A surface that mixes hydrocarbon with charge poses an awkward problem: a binder must cover the nonpolar groups without stranding the charged ones away from water. This site on a phage protein was such a surface, with valines, leucines and a phenylalanine lying among lysines and glutamates. The binder was a 112-residue nanobody. All structures and effects on binding described here were computed rather than measured, and may be mistaken.

The target, possibly one domain of the protein, had this sequence: MVTKREVVEKRKKLVSLAKKKVSFNKGDKRVYSPKLCVVCGRPLSSLIINENKYIIIQAHTRYHINDLFIVDACSDITSCYRTLKKKGELEEDVDVKQYQARCEEEKGRLLK

The nanobody began as: EVQLVESGGGLVQAGGSLRLSCVASGIKLHRFGTAWYRQPPGNERDWVATIRYRNTDYADSVKGRFTVSRDNAKNTLYLQMNSLEPEDTATYYCWDLWNLIWGQGTLVTVSS

This is the structural model for those sequences.
Amino acid sequence: MVTKREVVEKRKKLVSLAKKKVSFNKGDKRVYSPKLCVVCGRPLSSLIINENKYIIIQAHTRYHINDLFIVDACSDITSCYRTLKKKGELEEDVDVKQYQARCEEEKGRLLK
Amino acid sequence: EVQLVESGGGLVQAGGSLRLSCVASGIKLHRFGTAWYRQPPGNERDWVATIRYRNTDYADSVKGRFTVSRDNAKNTLYLQMNSLEPEDTATYYCWDLWNLIWGQGTLVTVSS
């Protein structure tokens, strides 16, 4: 699971590393393959079965880190939060250390 | 120092199977997500499969034929490819989506 702070840090790293950014809007058909958000895993494109084409279903930014390493992420960070929460992958920031310490302690007691 | 090394590529007949491996050294594969991408000759790099924390996701073109898995103890990501088709011919790359690192790729050629 990831925290909201980690999501913010990841997105800032993409912005800082990218040499070039390209924005895509919902409904754009300029895609030829499936695309996923690198932060939350949300589908960014979908296959139009009758046309054998892809269409953008989520506004996103394509980050060109270099010529060979190009990744996509949701333009709106709240889209990442909703997706992670829906998948059960977003954890609360408050008391995370406390919960983790308790879980490790309980594992040690139950397992050798 | 830090690297991902793919292996297991080669020439295979249509309908055949291959298992790709990606071993990470100098860095632990991030628990949140690692992925396989592929680049067909002369085309852009396409997402193939992702394994995140509790979830696996597949591109529609490989669903049911490919299986992604991870061995955290060996710091290794796998891609089992079955029922291979000539359209699966590509260089396959292992990506750590969170750390934004990728391997050198391994070539898979599927002959008809």

Numbering runs sequentially along each chain, without an antibody scheme. In the starting model, which served as the first working design, the binder's CDR3 lay against the target helix bearing K10 and the strand bearing F69. CDR1 met the target's N-terminus, and CDR2 reached the target loops around V39 and E89.

The first design carried L100R in CDR3 and was expected to be a weaker binder. The leucine had rested against target K10, K13, L14 and F69, whereas the arginine variant could not be placed reliably. A positive charge was probably unwelcome between lysines and nonpolar side chains.

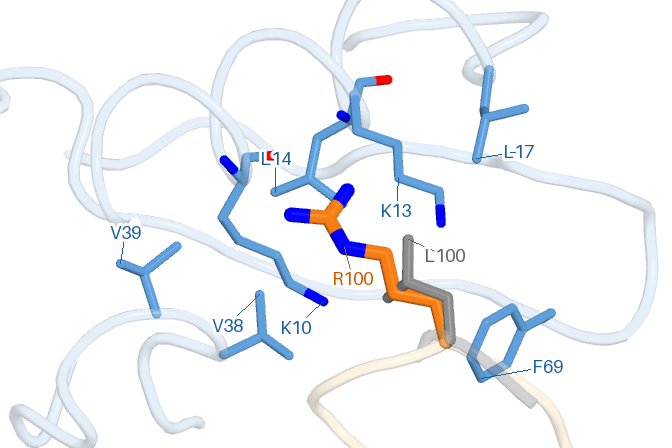
L100R is shown near target K10, K13, L14 and F69, with the old side chain gray, the new one orange and target residues blue. Throughout, dashed lines are the polar contacts of just the one model drawn; only those that persist from model to model count as bonds in the text.

Pairing T50V in CDR2 with W98I in CDR3 was predicted to destabilize the complex. Binder T50 had only grazed target L36, but W98 had lain against target E6 and K10, with a backbone hydrogen bond to the latter. No dependable pose emerged. Loss of the broad indole was a plausible cause, although the swaps were not separated.

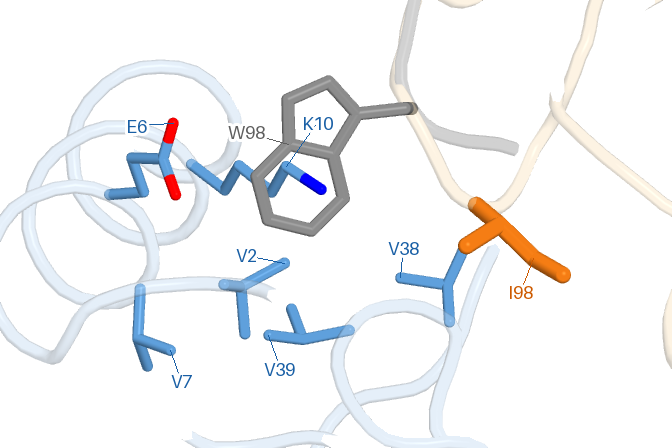
W98I is shown with target E6, V7 and K10.

R31L in CDR1 and N55R in CDR2 together gave what was expected to be a weaker binder. Binder R31 had hydrogen-bonded to the backbone of target M1, and N55 to target E89. The new arrangement was uncertain, but a leucine side chain cannot make the former bond, and the arginine may have come too near target K87.

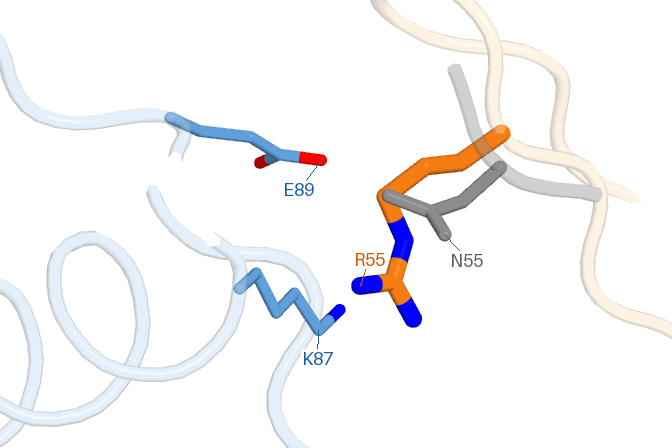
N55R appears beside target K87 and E89.

With F32W in CDR1 and W98Q, predicted stability was essentially unchanged. Binder F32 had touched target V2, V39, L84 and E89; tryptophan kept V2 and V39 but traded the others for E6, V7 and K10 on the helix. Binder Q98 merely brushed target K10 and K13, giving up the packing of W98. A gain at one position may have offset a loss at the other, and neither swap was kept.

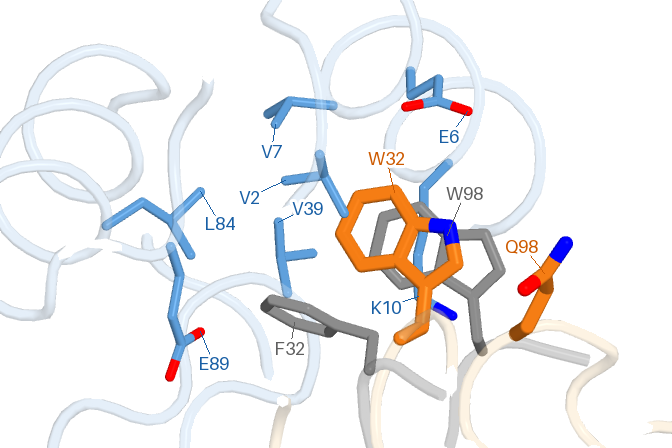
F32W and W98Q are drawn among target V2, E6, V7, K10 and V39.

A design combining R31W and F32Y was expected to bind about as well as the working design, and was set aside. Binder W31 lay against target M1 and V2 in place of the arginine's hydrogen bond, while Y32 retained only target V2. New nonpolar contact at the target's N-terminus perhaps made up for what was lost.

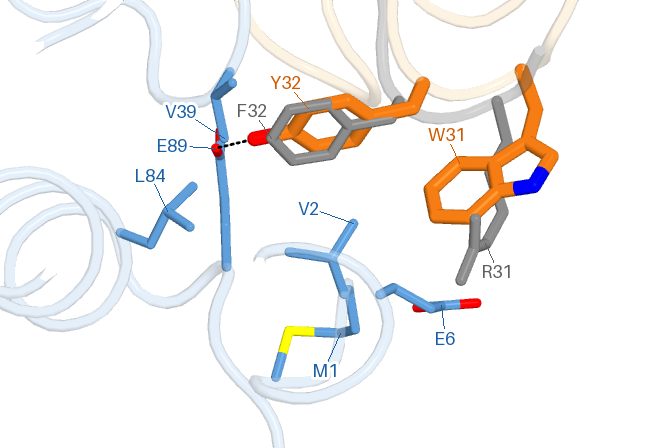
R31W and F32Y are shown with target M1, V2, V39 and L84.

The CDR3 swap L97Y was predicted to destabilize the complex. The leucine had contacted target V38 and made a backbone hydrogen bond to target K10. The tyrosine variant found no convincing position, which suggested that a long, rigid ring fitted poorly between the target's helix and loop.

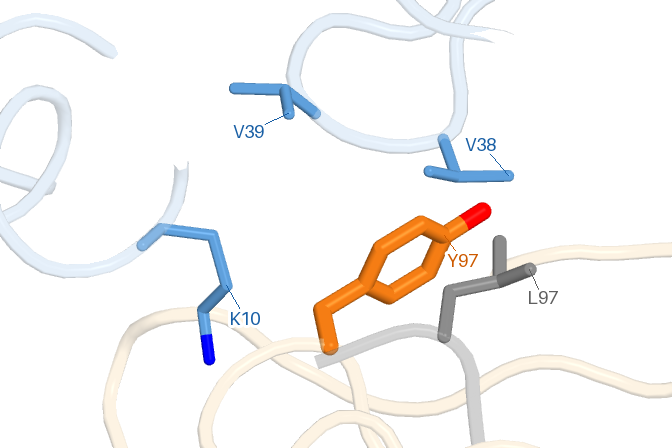
L97Y appears with target K10, V38 and V39.

R31S with F32L left the predicted stability much as it was. Binder S31 made no lasting contact, and L32 kept only target V2 from the phenylalanine's partners. The contacts did not explain why these losses cost so little. The starting sequence remained the working design.

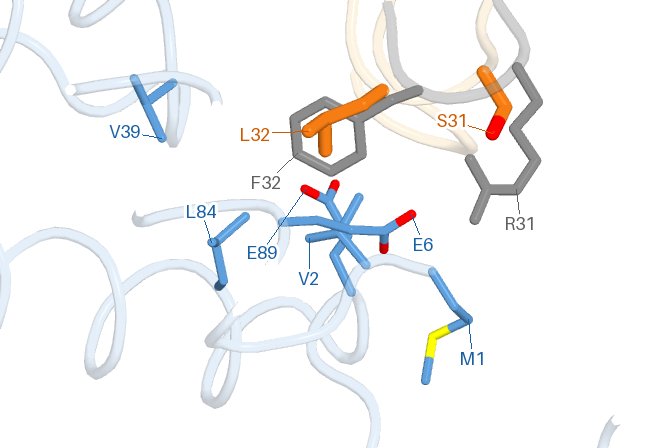
R31S and F32L are drawn near target M1, V2, V39 and L84.

The design bearing T50I and L100Y was expected to be a stronger binder. Binder position 50 still only skimmed target L36. Y100 kept the leucine's contacts with target K10, K13, L14 and F69, extended to L17 and I65, and hydrogen-bonded to the K10 backbone. Elsewhere, binder F32 left target L84, and binder W98 lost its backbone bond. The tyrosine's reach and hydroxyl seemed the likelier explanation, though neither swap was tested alone. Both entered the working design.

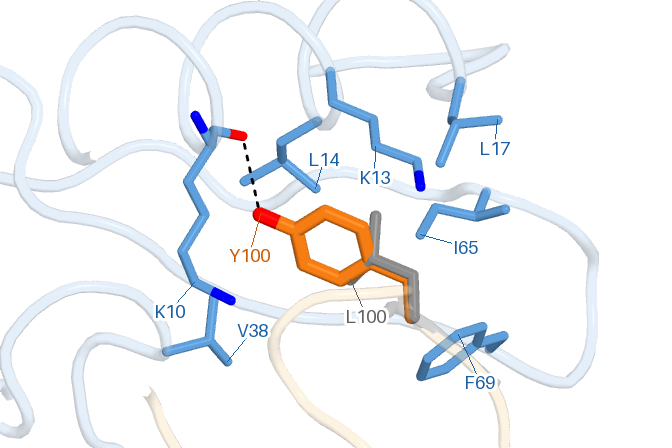
L100Y is shown among target K10, K13, L14, L17, I65 and F69.

R52L, alone in CDR2, was predicted to stabilize the complex greatly. The arginine had formed a salt bridge with target E89, but had also sat close to the positive charge of target K87. Leucine settled against target C40, and neighboring binder Y53 gained a hydrogen bond to the backbone of target V39, while binder F32 shifted from V39 toward target E6. Relief of repulsion, together with a nonpolar group against the loop, apparently outweighed the lost salt bridge. The swap was carried forward.

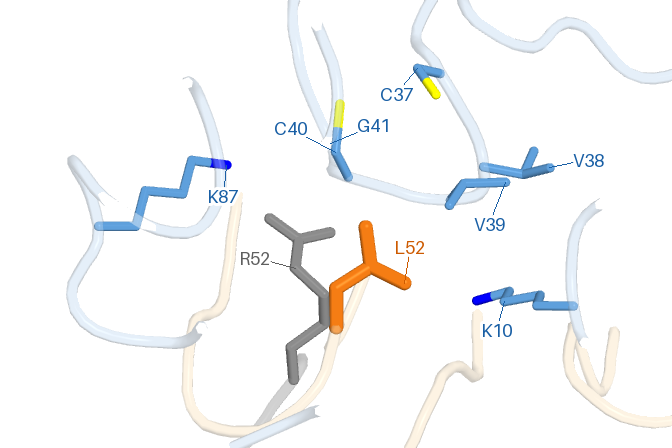
R52L is drawn with target V38, V39, C40 and K87.

Adding F32Y and the CDR2 swap Y53A produced what was expected to be a far weaker binder. Binder F32 had contacted target V2, E6 and K10, while Y53 had covered target V2, L84 and E89 and bonded to the V39 backbone. The variant had no trustworthy pose, and this design alone could not show which change was responsible.

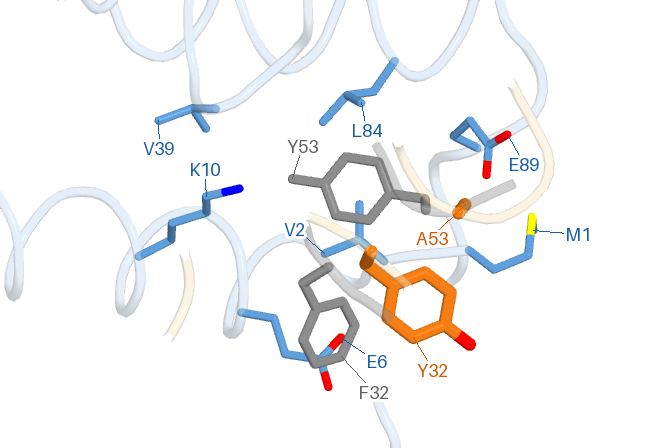
F32Y and Y53A appear with target V2, E6, V39, L84 and E89.

The triple swap R31Y, Y53I and Y100E was predicted to destabilize the complex severely. It removed binder R31's salt bridge to target E6, the Y53 ring from target V2 and L84, and the Y100 ring from target K13, L14 and L17. The new contacts could not be established. Glutamate may have suited the leucines poorly despite the nearby lysines, but any of the swaps could have contributed.

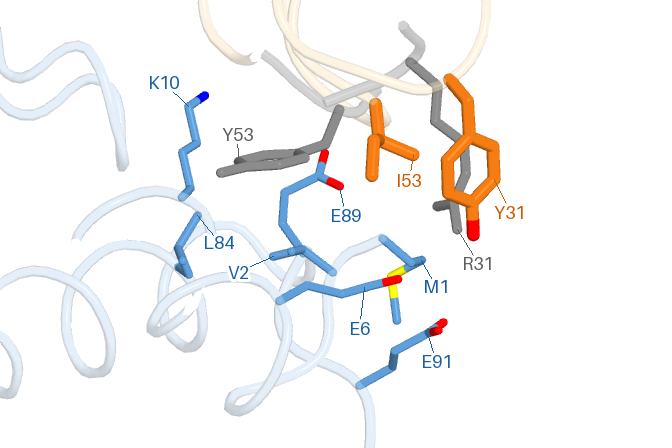
R31Y and Y53I are shown near target M1, V2, E6, L84 and E89.

Y53A by itself was expected to make a much weaker binder. A methyl group could hardly replace the ring's packing against target V2, L84 and E89, and the model settled on no clear binding mode. In this background the tyrosine appeared to be an anchor, and its removal could have accounted for the earlier result with F32Y.

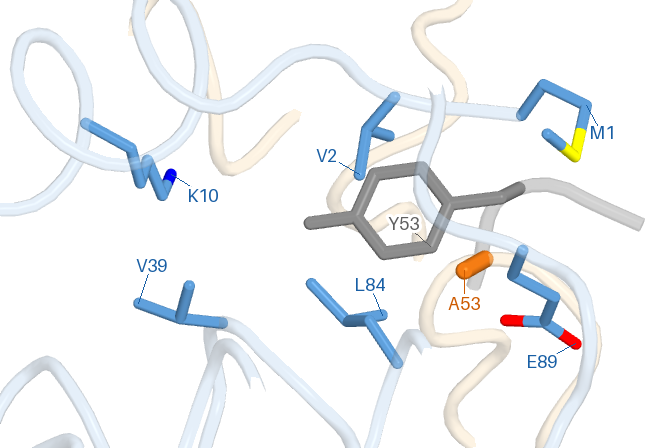
Y53A is drawn among target V2, V39, L84 and E89.

When Y53A came with N55T and D57Y, all in CDR2, the set was predicted to stabilize the complex, and it became the working design. Binder A53 made only glancing contact with target M1, V2 and E89. T55 kept a hydrogen bond to target E89 and added another through its backbone. Where binder D57 had made no steady contact, Y57 lay across target L36, G41 and K87 and hydrogen-bonded to K87. Binder F32 also gained packing against target V7, K10 and V39, although framework E44 lost its salt bridges. The loop seemed to have found another anchor, so that a swap costly on its own became acceptable.

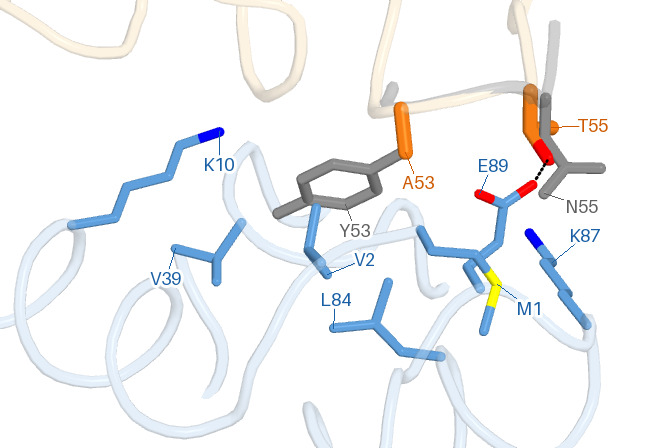
Y53A and N55T appear with target V2, L84, K87 and E89.

A large destabilization was predicted for R31T, F32T and A53M taken together. Binder R31 had held target M1 and E6, and F32 by now nestled among target V2, E6, V7, K10, V39 and L84. No reliable geometry was found for the variant. Threonine was probably too short for either role, though crowding by methionine could not be excluded.

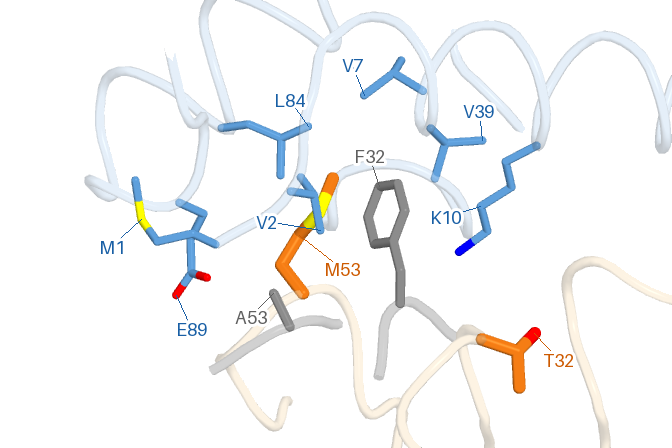
F32T and A53M are shown with target V2, V7, K10, V39 and L84.

The design with Y57N was expected to be a weaker binder. Asparagine still touched target L36 and hydrogen-bonded to target K87, but no longer packed against G41 or K87, and binder L52 slipped off target V38 and V39. Because a hydrogen bond survived, the tyrosine's advantage probably lay in its ring, which can cover a glycine and the hydrocarbon stem of a lysine.

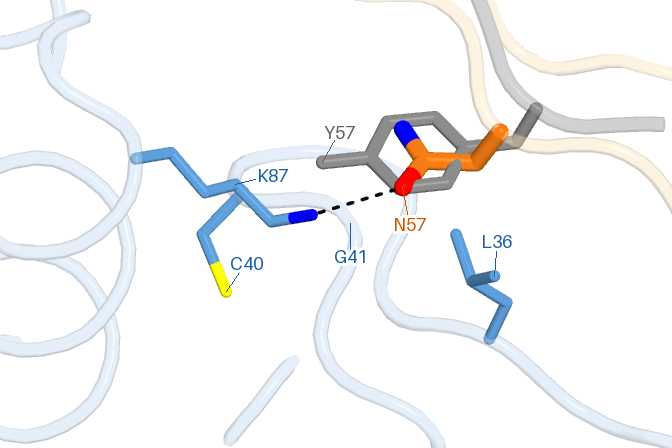
Y57N is drawn beside target L36, C40, G41 and K87.

The reversions L52R and Y57D, joined by W98F, were predicted to destabilize the complex sharply. Binder R52 bonded to the backbone of target V39 but gave up the leucine's packing on V38 and V39 and approached another positive charge, target K10. Binder D57 exchanged the ring's contacts for a salt bridge to target K87. F98 touched only target K10, where tryptophan had also reached E6, E9 and K13. The blame could not be divided, but new ion pairs apparently failed to repay the repulsion and lost packing.

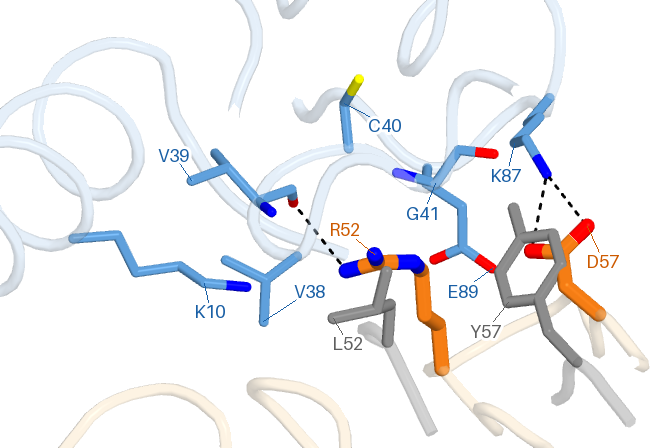
L52R and Y57D appear among target K10, V39, C40, K87 and E89.

F32K with L97M yielded a design expected to bind far more weakly. Binder F32 had occupied the largely nonpolar patch beside target K10, and L97 had spanned target V38 and F69. The variant's placement was unresolved. Burying one lysine beside another was a likely penalty, though the methionine may have added to it.

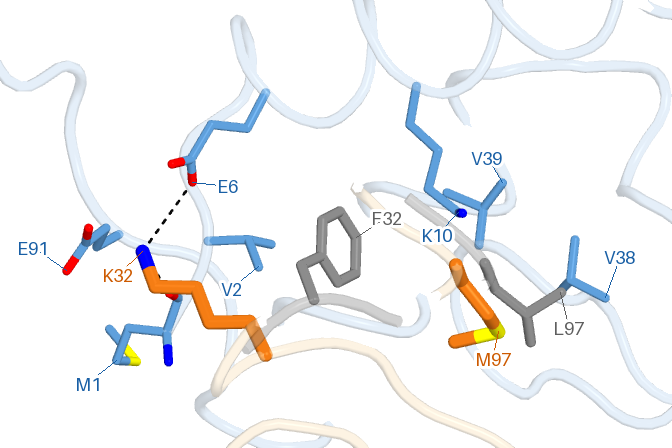
F32K and L97M are shown near target V2, E6, K10, V38 and V39.

The best design overall carried T50I, R52L, Y53A, N55T, D57Y and L100Y. It was expected to be a far stronger binder than the starting nanobody, and its interface was modelled with confidence.

Its sequence was: EVQLVESGGGLVQAGGSLRLSCVASGIKLHRFGTAWYRQPPGNERDWVAIILARTTYYADSVKGRFTVSRDNAKNTLYLQMNSLEPEDTATYYCWDLWNYIWGQGTLVTVSS

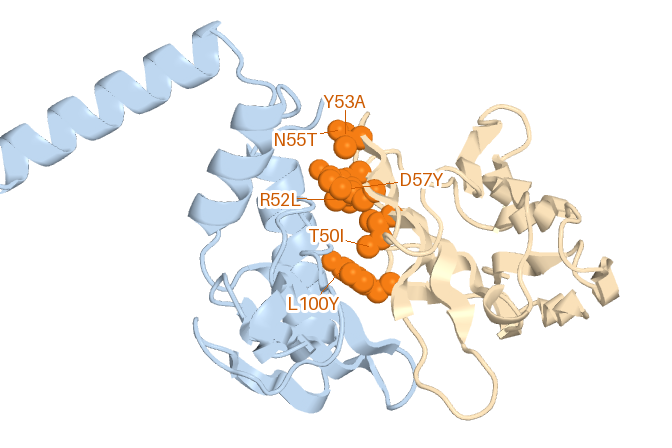
The whole final complex is shown with the target pale blue, the binder pale orange and side chains that differ from the start as orange spheres.

The predictions favored a binder that met this lysine-rich site mainly with uncharged packing surfaces. They preferred tyrosine at binder position 100, against the target helix and F69; leucine at 52, on the target loop from V38 to C40; and tyrosine at 57, across target L36, G41 and K87. Beside these, binder T55 supplied hydrogen bonds to target E89. Binder F32, L97 and W98 packed around target K10 and V38, R31 paired with target E6, and the unvaried W95 and W102 covered target F69.

The predictions disfavored arginine at binder positions 52 and 100, both near target lysines, as well as tyrosine at 97 and loss of the ring at 57. Binder position 32 tolerated other large nonpolar or aromatic residues in the starting background, whereas later combinations placing threonine or lysine there fared badly. Alanine at binder position 53 was favored only when threonine at 55 and tyrosine at 57 came with it.